Engineer: The target is a pyocin knob domain-containing protein from Phocaeicola: MGCCNTNKFRQAYLALAGLIDFPFKYRDRVDINTDANNLTGSGFYAVYCWGEDIASKHYPIELGHIIVFQDGAGGSVSQLAISDKGTSYTRMRWGLDNWSEWRQLS

The starting nanobody, numbered sequentially like the target, is: EVQLVESGGGLVQTGDSLRLSCAASGSTFILDIMAWFRQAPGKQRELVARVNDEGQINYADFAKVRFTISRDTAKQTVYLQMSSLRPEDTAVYYCAVALRLRRYWGQGTQVTVSS

The predicted pose of the binder on its target:
């Protein structure tokens, strides 16, 4: 039993799914008082380190977001940073404190 | 949309105090950051101090002792109290704010400290 409104129903579903489909958790707003090496919970962080010496705290951006993926407690951590200017950076940690350098992707 | 009006700059002598003010208008939302930057001739613009919407403050090292930032959230106004001014503090001082990661700058106010 087909329905002539299948496309409308699908479009409504996709719009609703986009509104409520948040696959990762907003963790916190952070600034220079929190070292980027400590941002290890899966989810994302809003970065407000405007005008600071961000390298000393391991940030690749002053304003924007860092998105974090991990593979379990004590496992590896991936960080993706996206600046308010559209530049992006990635790095990984292995073990407790073995971080790669930030690599600019764009 | 956000407009910034700076005031309080001028010519002063070594040891004097000045208070800079910056009023933000054009937004009903509380600004995420209100800050002061400065730029001396031939130098890069540098942070002096900033305060966020939770009242947390950060100072540049040169400002920690002699300068005080404060914020009146109801007036959307940020202040910079500068004490014991030195010729090295001569610069254009810029009010700056951030709202939802968008940056806004004032036109700057000149501070000149004579010896």
């Amino acid at each position: 039993m087909g329905c002539c409104n299948t496309n409308k129903f699908r479009q409504a579903y996709l719009a609703l799914a986009g509104l409520i489909d948040f696959p990762f958790k907003y963790r916190d707003r952070v600034d220079i008082n929190t070292d980027a090496n400590n941002l290890t919970g899966s989810g994302f962080y809003a970065v407000y380190c405007w005008g600071e010496d961000i390298a000393s705290k391991h940030y690749p951006i002053e304003l924007g977001h860092i998105i974090v993926f991990q593979d379990g407690a004590g496992g590896s951590v991936s960080q993706l940073a996206i600046s308010d200017k559209g530049t992006s950076y990635t790095r990984m940690r292995w073990g407790l404190d073995n971080w790669s350098e930030w690599r600019q992707l764009s | 949309e956000v407009q910034l009006v700076e005031s309080g700059g001028g010519l002063v002598q070594t040891g004097d105090s000045l208070r800079l003010s910056c009023a933000a208008s054009g937004s009903t939302f509380i600004l995420d950051i209100m800050a002061w930057f400065r730029q001396a001739p031939g130098k890069q613009r540098e942070l002096v101090a900033r305060v966020n919407d939770e009242g947390q403050i950060n100072y540049a090292d040169f400002a920690k002792v002699r300068f005080t930032i404060s914020r009146d959230t109801a007036k959307q106004t940020v202040y910079l109290q500068m004490s014991s001014l030195r010729p090295e503090d001569t610069a254009v001082y810029y009010c700056a704010v951030a709202l939802r990661l968008r940056r806004y700058w004032g036109q700057g106010t000149q501070v000149t400290v004579s010896s």

What does the site look like?

Analyst: Target W50 and Y48 form an aromatic patch beside L63 and G64, with charged loop residues around it, including R29, D31, E52, E62 and D84. All three binder CDRs and some framework residues touch the site. The structures and outcomes here are model predictions, untested by experiment. Each variant is compared with the template, the best design so far.

Engineer: What do V97L and R103L do in CDR3?

Analyst: The variant ranks far worse and has no reliable binding pose. Binder V97 only grazes target W50, but R103 lies against target W50 and L63 and forms salt bridges with E62 and D84, despite the nearby K85. Leucine cannot form those bridges, a plausible cause.

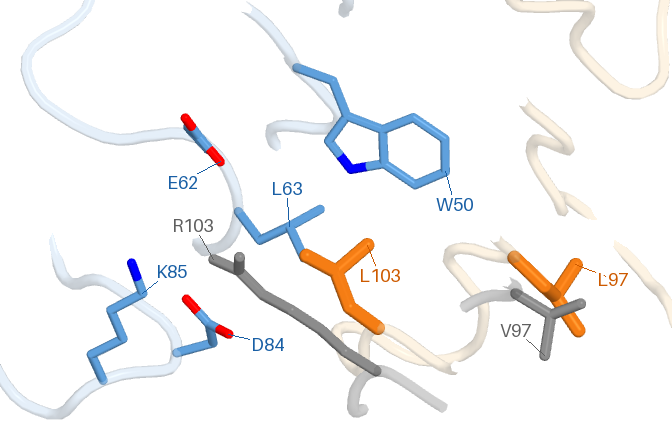
R103L and V97L near target W50, E62 and D84, with old side chains gray, new ones orange and target residues blue. Throughout, dashed lines are the polar contacts of just the one model drawn; the text goes by what most predictions agree on, which may be fewer bonds.

Engineer: What about L101Y with R103W?

Analyst: Predicted affinity falls sharply, and no clear pose emerges. Binder L101 nestles against target Y48, L63 and G64. Two large aromatics may crowd that surface, and tryptophan lacks arginine's charge.

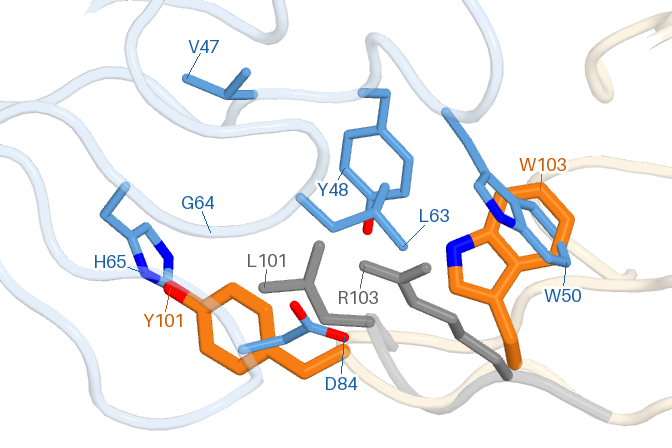
L101Y and R103W overlaid on the template's pose, near target Y48, W50 and L63.

Engineer: And D53N with N58D, in CDR2?

Analyst: They are predicted to be strongly deleterious, leaving the placement uncertain. Binder 53 gives up the charge that pairs with target R29. Binder 58, which only brushes the target, becomes acidic near target D31 and E52, where repulsion is likely.

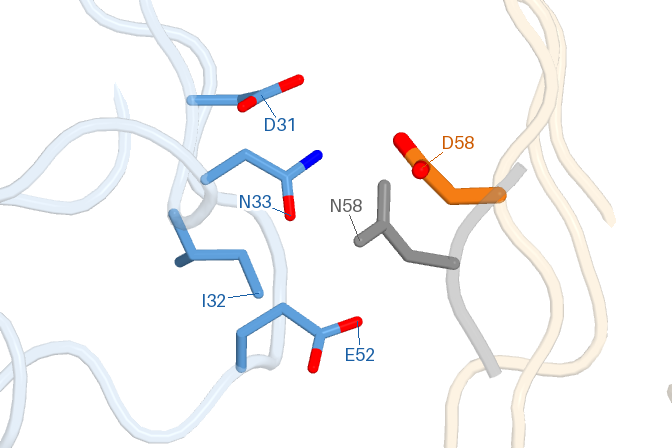
N58D beside target D31, I32, N33 and E52.

Engineer: How do N52V in CDR2 and Y104F in CDR3 fare?

Analyst: They rank worse, without a dependable pose. Binder N52 only skims target R29 and D31, and Y104 skims target W50. Both mutations remove polar groups, but such faint contacts don't explain the decline.

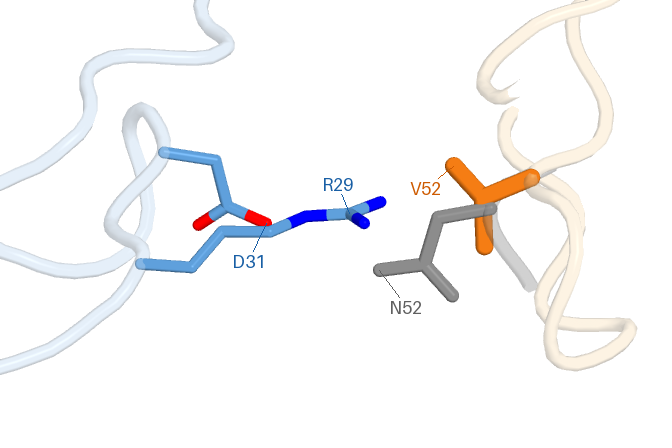
N52V beside target R29 and D31.

Engineer: Suppose we combine L101F and R103N.

Analyst: Predicted affinity drops steeply, and the pose is unresolved. Phenylalanine keeps binder 101 hydrophobic but changes its shape. Asparagine is polar, yet too short and uncharged to copy arginine's bridges to target E62 and D84.

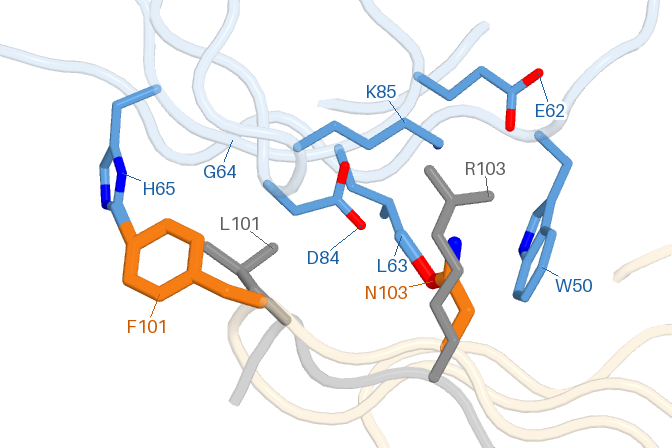
L101F and R103N near target W50, E62, L63 and D84.

Engineer: What happens with V97P and R103Y?

Analyst: This variant ranks much worse and finds no settled position. Proline may distort the base of CDR3, while tyrosine could cover target W50 but offers the nearby acids no charge.

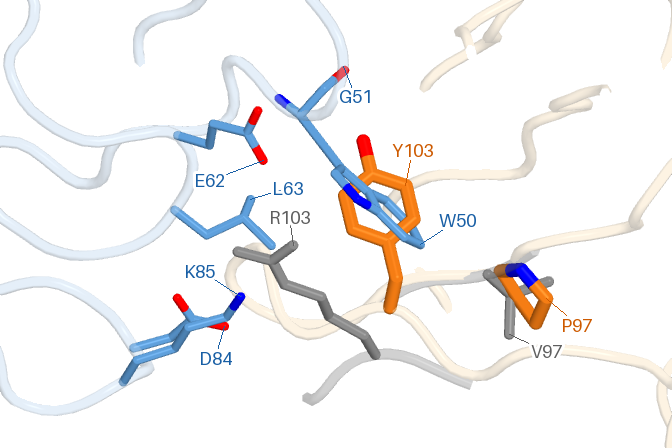
R103Y and V97P overlaid on the template's pose, near target W50, E62 and D84.

Engineer: And N52S with R103K?

Analyst: The pair is predicted to be deleterious, with no trustworthy pose. Lysine stays positive but lacks arginine's flat guanidinium group, which may matter for bridging two target acids. Serine also shortens binder 52, so the cause is ambiguous.

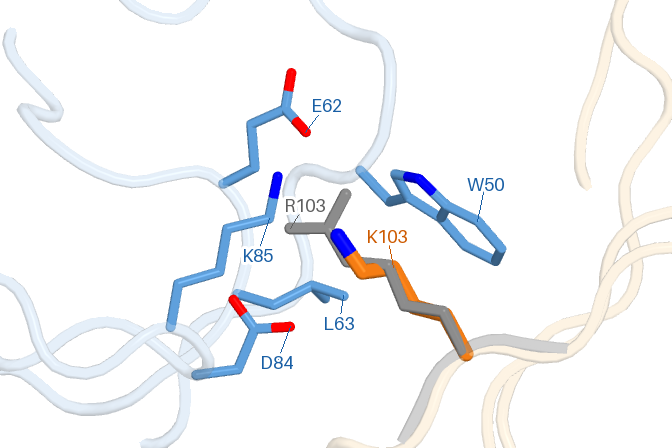
R103K overlaid on the template's pose, near target W50, E62 and D84.

Engineer: What of E54Q in CDR2 with R103Y?

Analyst: Predicted affinity falls, and the placement is doubtful. Two charged binder residues become neutral: E54, which pairs with target R29, and R103, which pairs with target E62 and D84. Either loss could contribute.

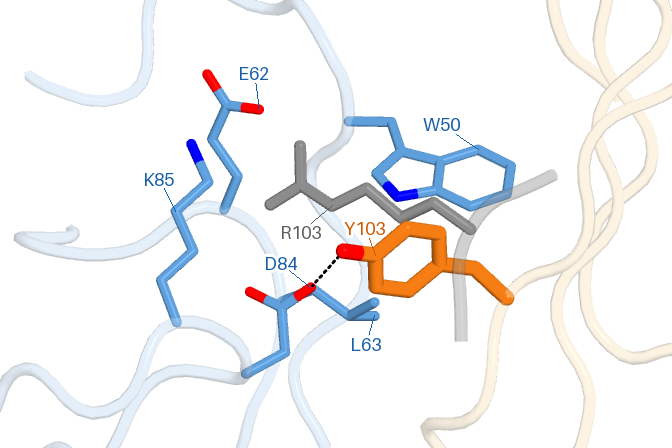
R103Y near target W50, E62, L63 and D84.

Engineer: How about R50K in CDR2 with R103L?

Analyst: It ranks worse, with no firm pose. Binder R50 forms a salt bridge with target E52 and hydrogen-bonds to the backbone of target W50. Lysine may struggle to do both, and leucine removes the charge at binder 103.

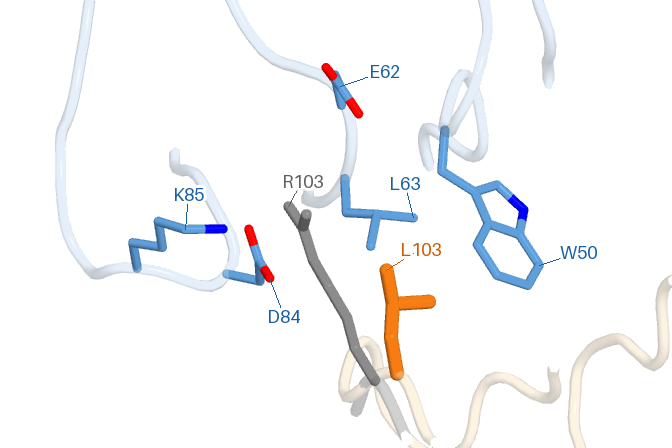
R103L near target W50, E62, L63 and D84.

Engineer: What do D53P and N58R do?

Analyst: The variant ranks far better and becomes the template. Binder R58 hydrogen-bonds to the backbone of target G51 and rests against target E52 and D53, an acidic stretch that should suit arginine. Binder P53 trades the salt bridge to target R29 for packing, and may stiffen CDR2. Elsewhere, binder Q56 gains a hydrogen bond to target N33 and A98 meets target Y48, though binder E54 now sits near the like-charged target D31. Neither mutation can be credited alone.

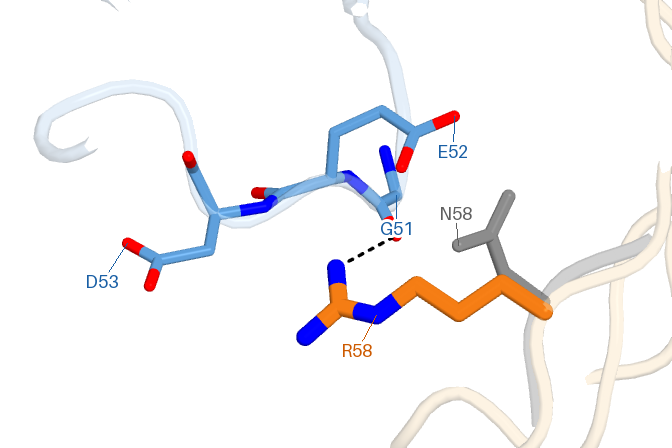
N58R near target G51, E52 and D53, with the previous binder overlaid on the new pose.

Engineer: On that template, what about L101Y and R103M?

Analyst: They are predicted to be highly deleterious, with no convincing pose. In the template, binder L101 fits against target A46, Y48, L63, G64 and H65, and its backbone hydrogen-bonds to Y48. Tyrosine may not fit there, and methionine offers arginine's flexibility without its charge.

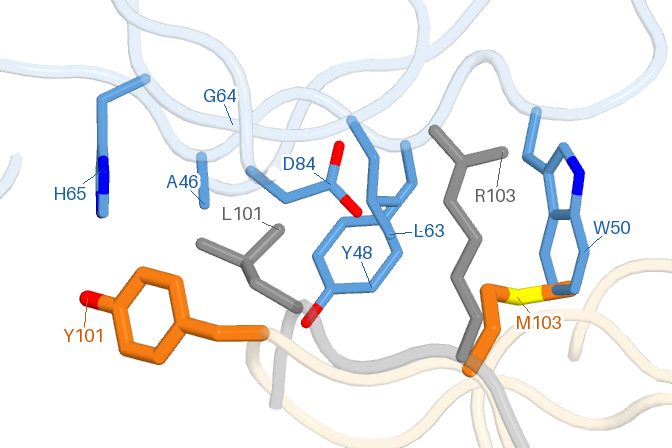
L101Y and R103M overlaid on the template's pose, near target Y48, W50 and L63.

Engineer: And R58S with L101T?

Analyst: Predicted affinity falls a long way, and the pose becomes uncertain. Both binder side chains shrink: serine probably cannot reach target G51 and E52, and threonine offers target Y48 and L63 less hydrophobic surface.

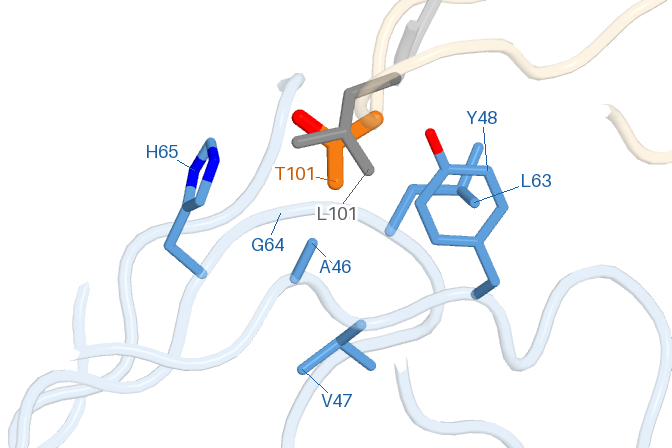
L101T near target Y48, L63, G64 and H65.

Engineer: How does F29G in CDR1 fare with E54D?

Analyst: The pair is predicted to be beneficial and joins the template. Binder 29 has no lasting target contact before or after. The shorter binder D54 no longer sits close to target D31, which may ease repulsion. Binder R50 gains hydrogen bonds to the backbone of target Y48 and W50, while nearing the positive target R29. However, binder R58 loses its bond to target G51, and binder R100 its backbone bond to target Y48, so the contacts only partly explain the gain.

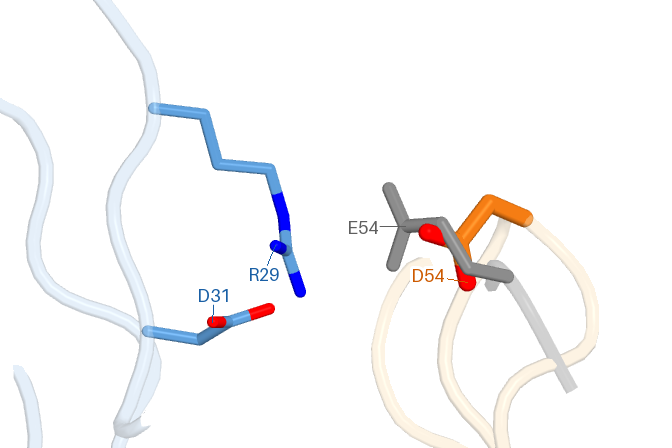
E54D near target R29 and D31.

Engineer: What about L101G with R103T?

Analyst: This ranks far worse, with no credible pose. Glycine removes the side chain covering target Y48 and L63, and threonine cannot form salt bridges with target E62 and D84. Together they probably strip away much of CDR3's grip.

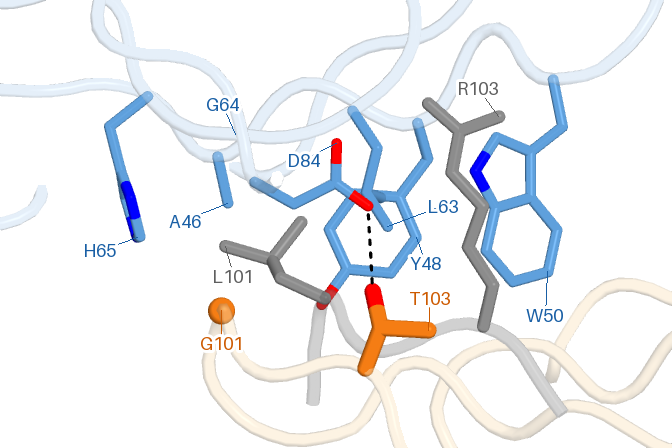
L101G and R103T near target Y48, W50, L63 and D84.

Engineer: And D32Y in CDR1 with V97P?

Analyst: A large fall in affinity is predicted, and the placement is unclear. Binder D32 pairs with target R29 and lies against target Y48. Tyrosine replaces its charge with bulk, though the proline in CDR3 could also be responsible.

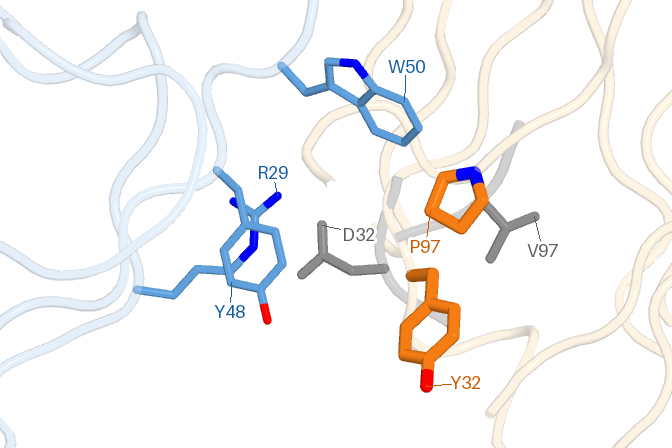
D32Y and V97P overlaid on the template's pose, near target R29, Y48 and W50.

Engineer: What do D32V and R103L give?

Analyst: They are predicted to be severely deleterious, with no reliable pose. Hydrophobic side chains replace the binder's partners for target R29, E62 and D84, probably leaving those charges poorly satisfied.

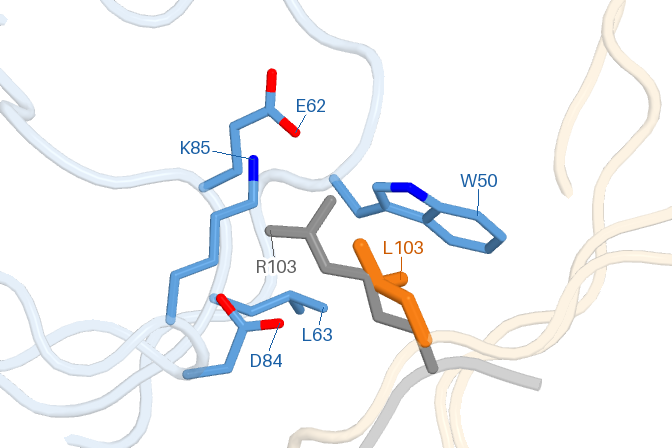
R103L near target W50, E62, L63 and D84.

Engineer: What about N52K with P53S?

Analyst: The variant ranks much worse. In the template, binder N52 hydrogen-bonds to target D31, and lysine makes that a salt bridge. But binder S53 hardly reaches target R29, where proline packs, and binder R50 moves away from R29 and loses its bonds to the backbone of target Y48 and W50. The new bridge apparently cannot offset those losses.

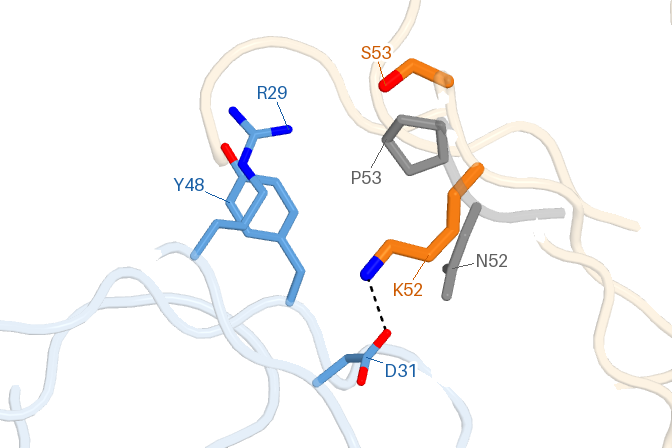
N52K and P53S near target R29, D31 and Y48.

Engineer: And Q56E with I57T, in CDR2?

Analyst: Predicted affinity rises, and both mutations are carried forward. Binder E56 keeps the hydrogen bond to target N33, despite sitting near the acidic target D31. Binder 57 makes no consistent contact either way. Binder R50 and R58 each gain a salt bridge to target D31, while R58 stops packing on target I32. The benefit may therefore be indirect, through repositioned arginines.

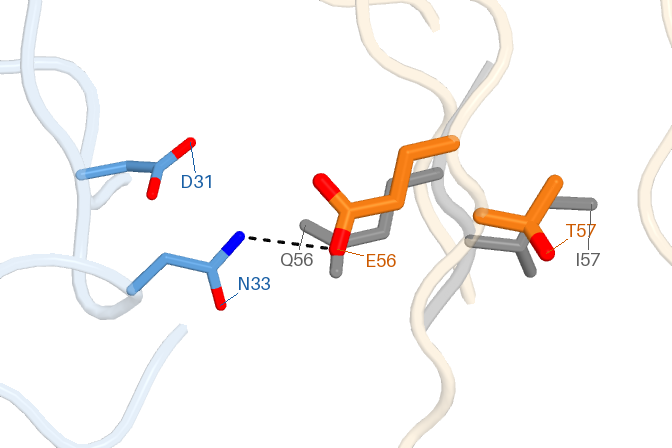
Q56E and I57T near target D31 and N33.

Engineer: How do R58T and L101R fare?

Analyst: They rank far worse, and no pose stands out. Threonine cannot keep binder R58's salt bridges to target D31 and E52. Arginine at binder 101 brings charge to a largely nonpolar contact with target Y48 and L63, a likely mismatch.

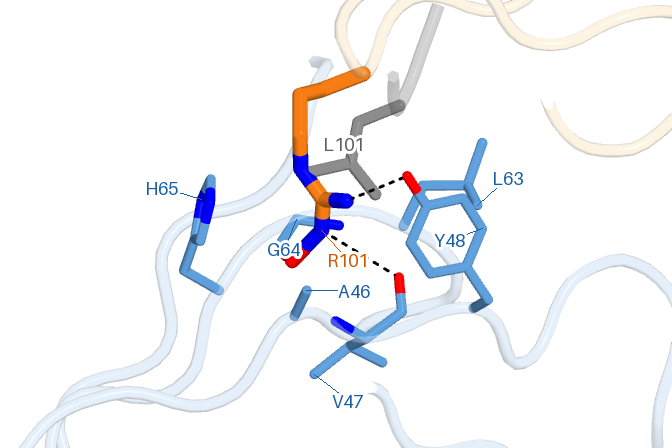
L101R near target Y48, L63, G64 and H65.

Engineer: Which design is best overall?

Analyst: The one carrying F29G, D53P, E54D, Q56E, I57T and N58R. It ranks far better than the start, and its interface is predicted with confidence: EVQLVESGGGLVQTGDSLRLSCAASGSTGILDIMAWFRQAPGKQRELVARVNPDGETRYADFAKVRFTISRDTAKQTVYLQMSSLRPEDTAVYYCAVALRLRRYWGQGTQVTVSS

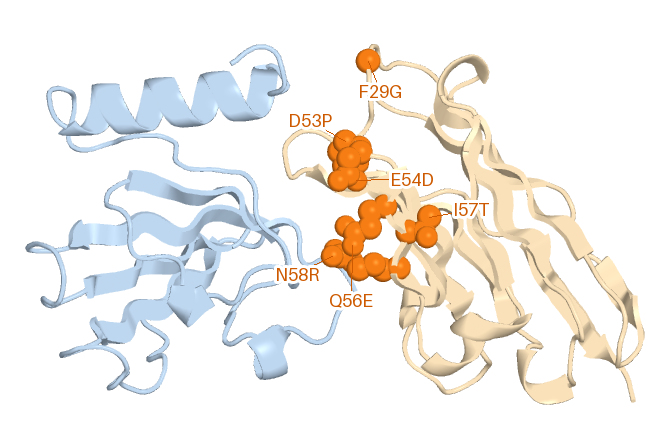
The final complex, with the target pale blue, the binder pale orange and side chains that differ from the start as orange spheres.

Engineer: What does this target want from a binder?

Analyst: The predictions favor hydrophobic cover for target W50 and Y48, supplied by binder I33, F37, A96, A98, L101 and W105. Around it they favor complementary charges: binder R103 for target E62 and D84, binder R50 and R58 for target D31 and E52, and binder D32 for target R29. The best design also packs binder P53 against target R29, and uses binder N52 and E56 to hydrogen-bond with target D31 and N33.

They argue against replacing binder R103, even with lysine, exchanging L101 for aromatic, small or charged residues, making 58 short or acidic, removing the acid at 32, and putting proline at 97. Because every variant changes two positions, these preferences are inferences from pairs.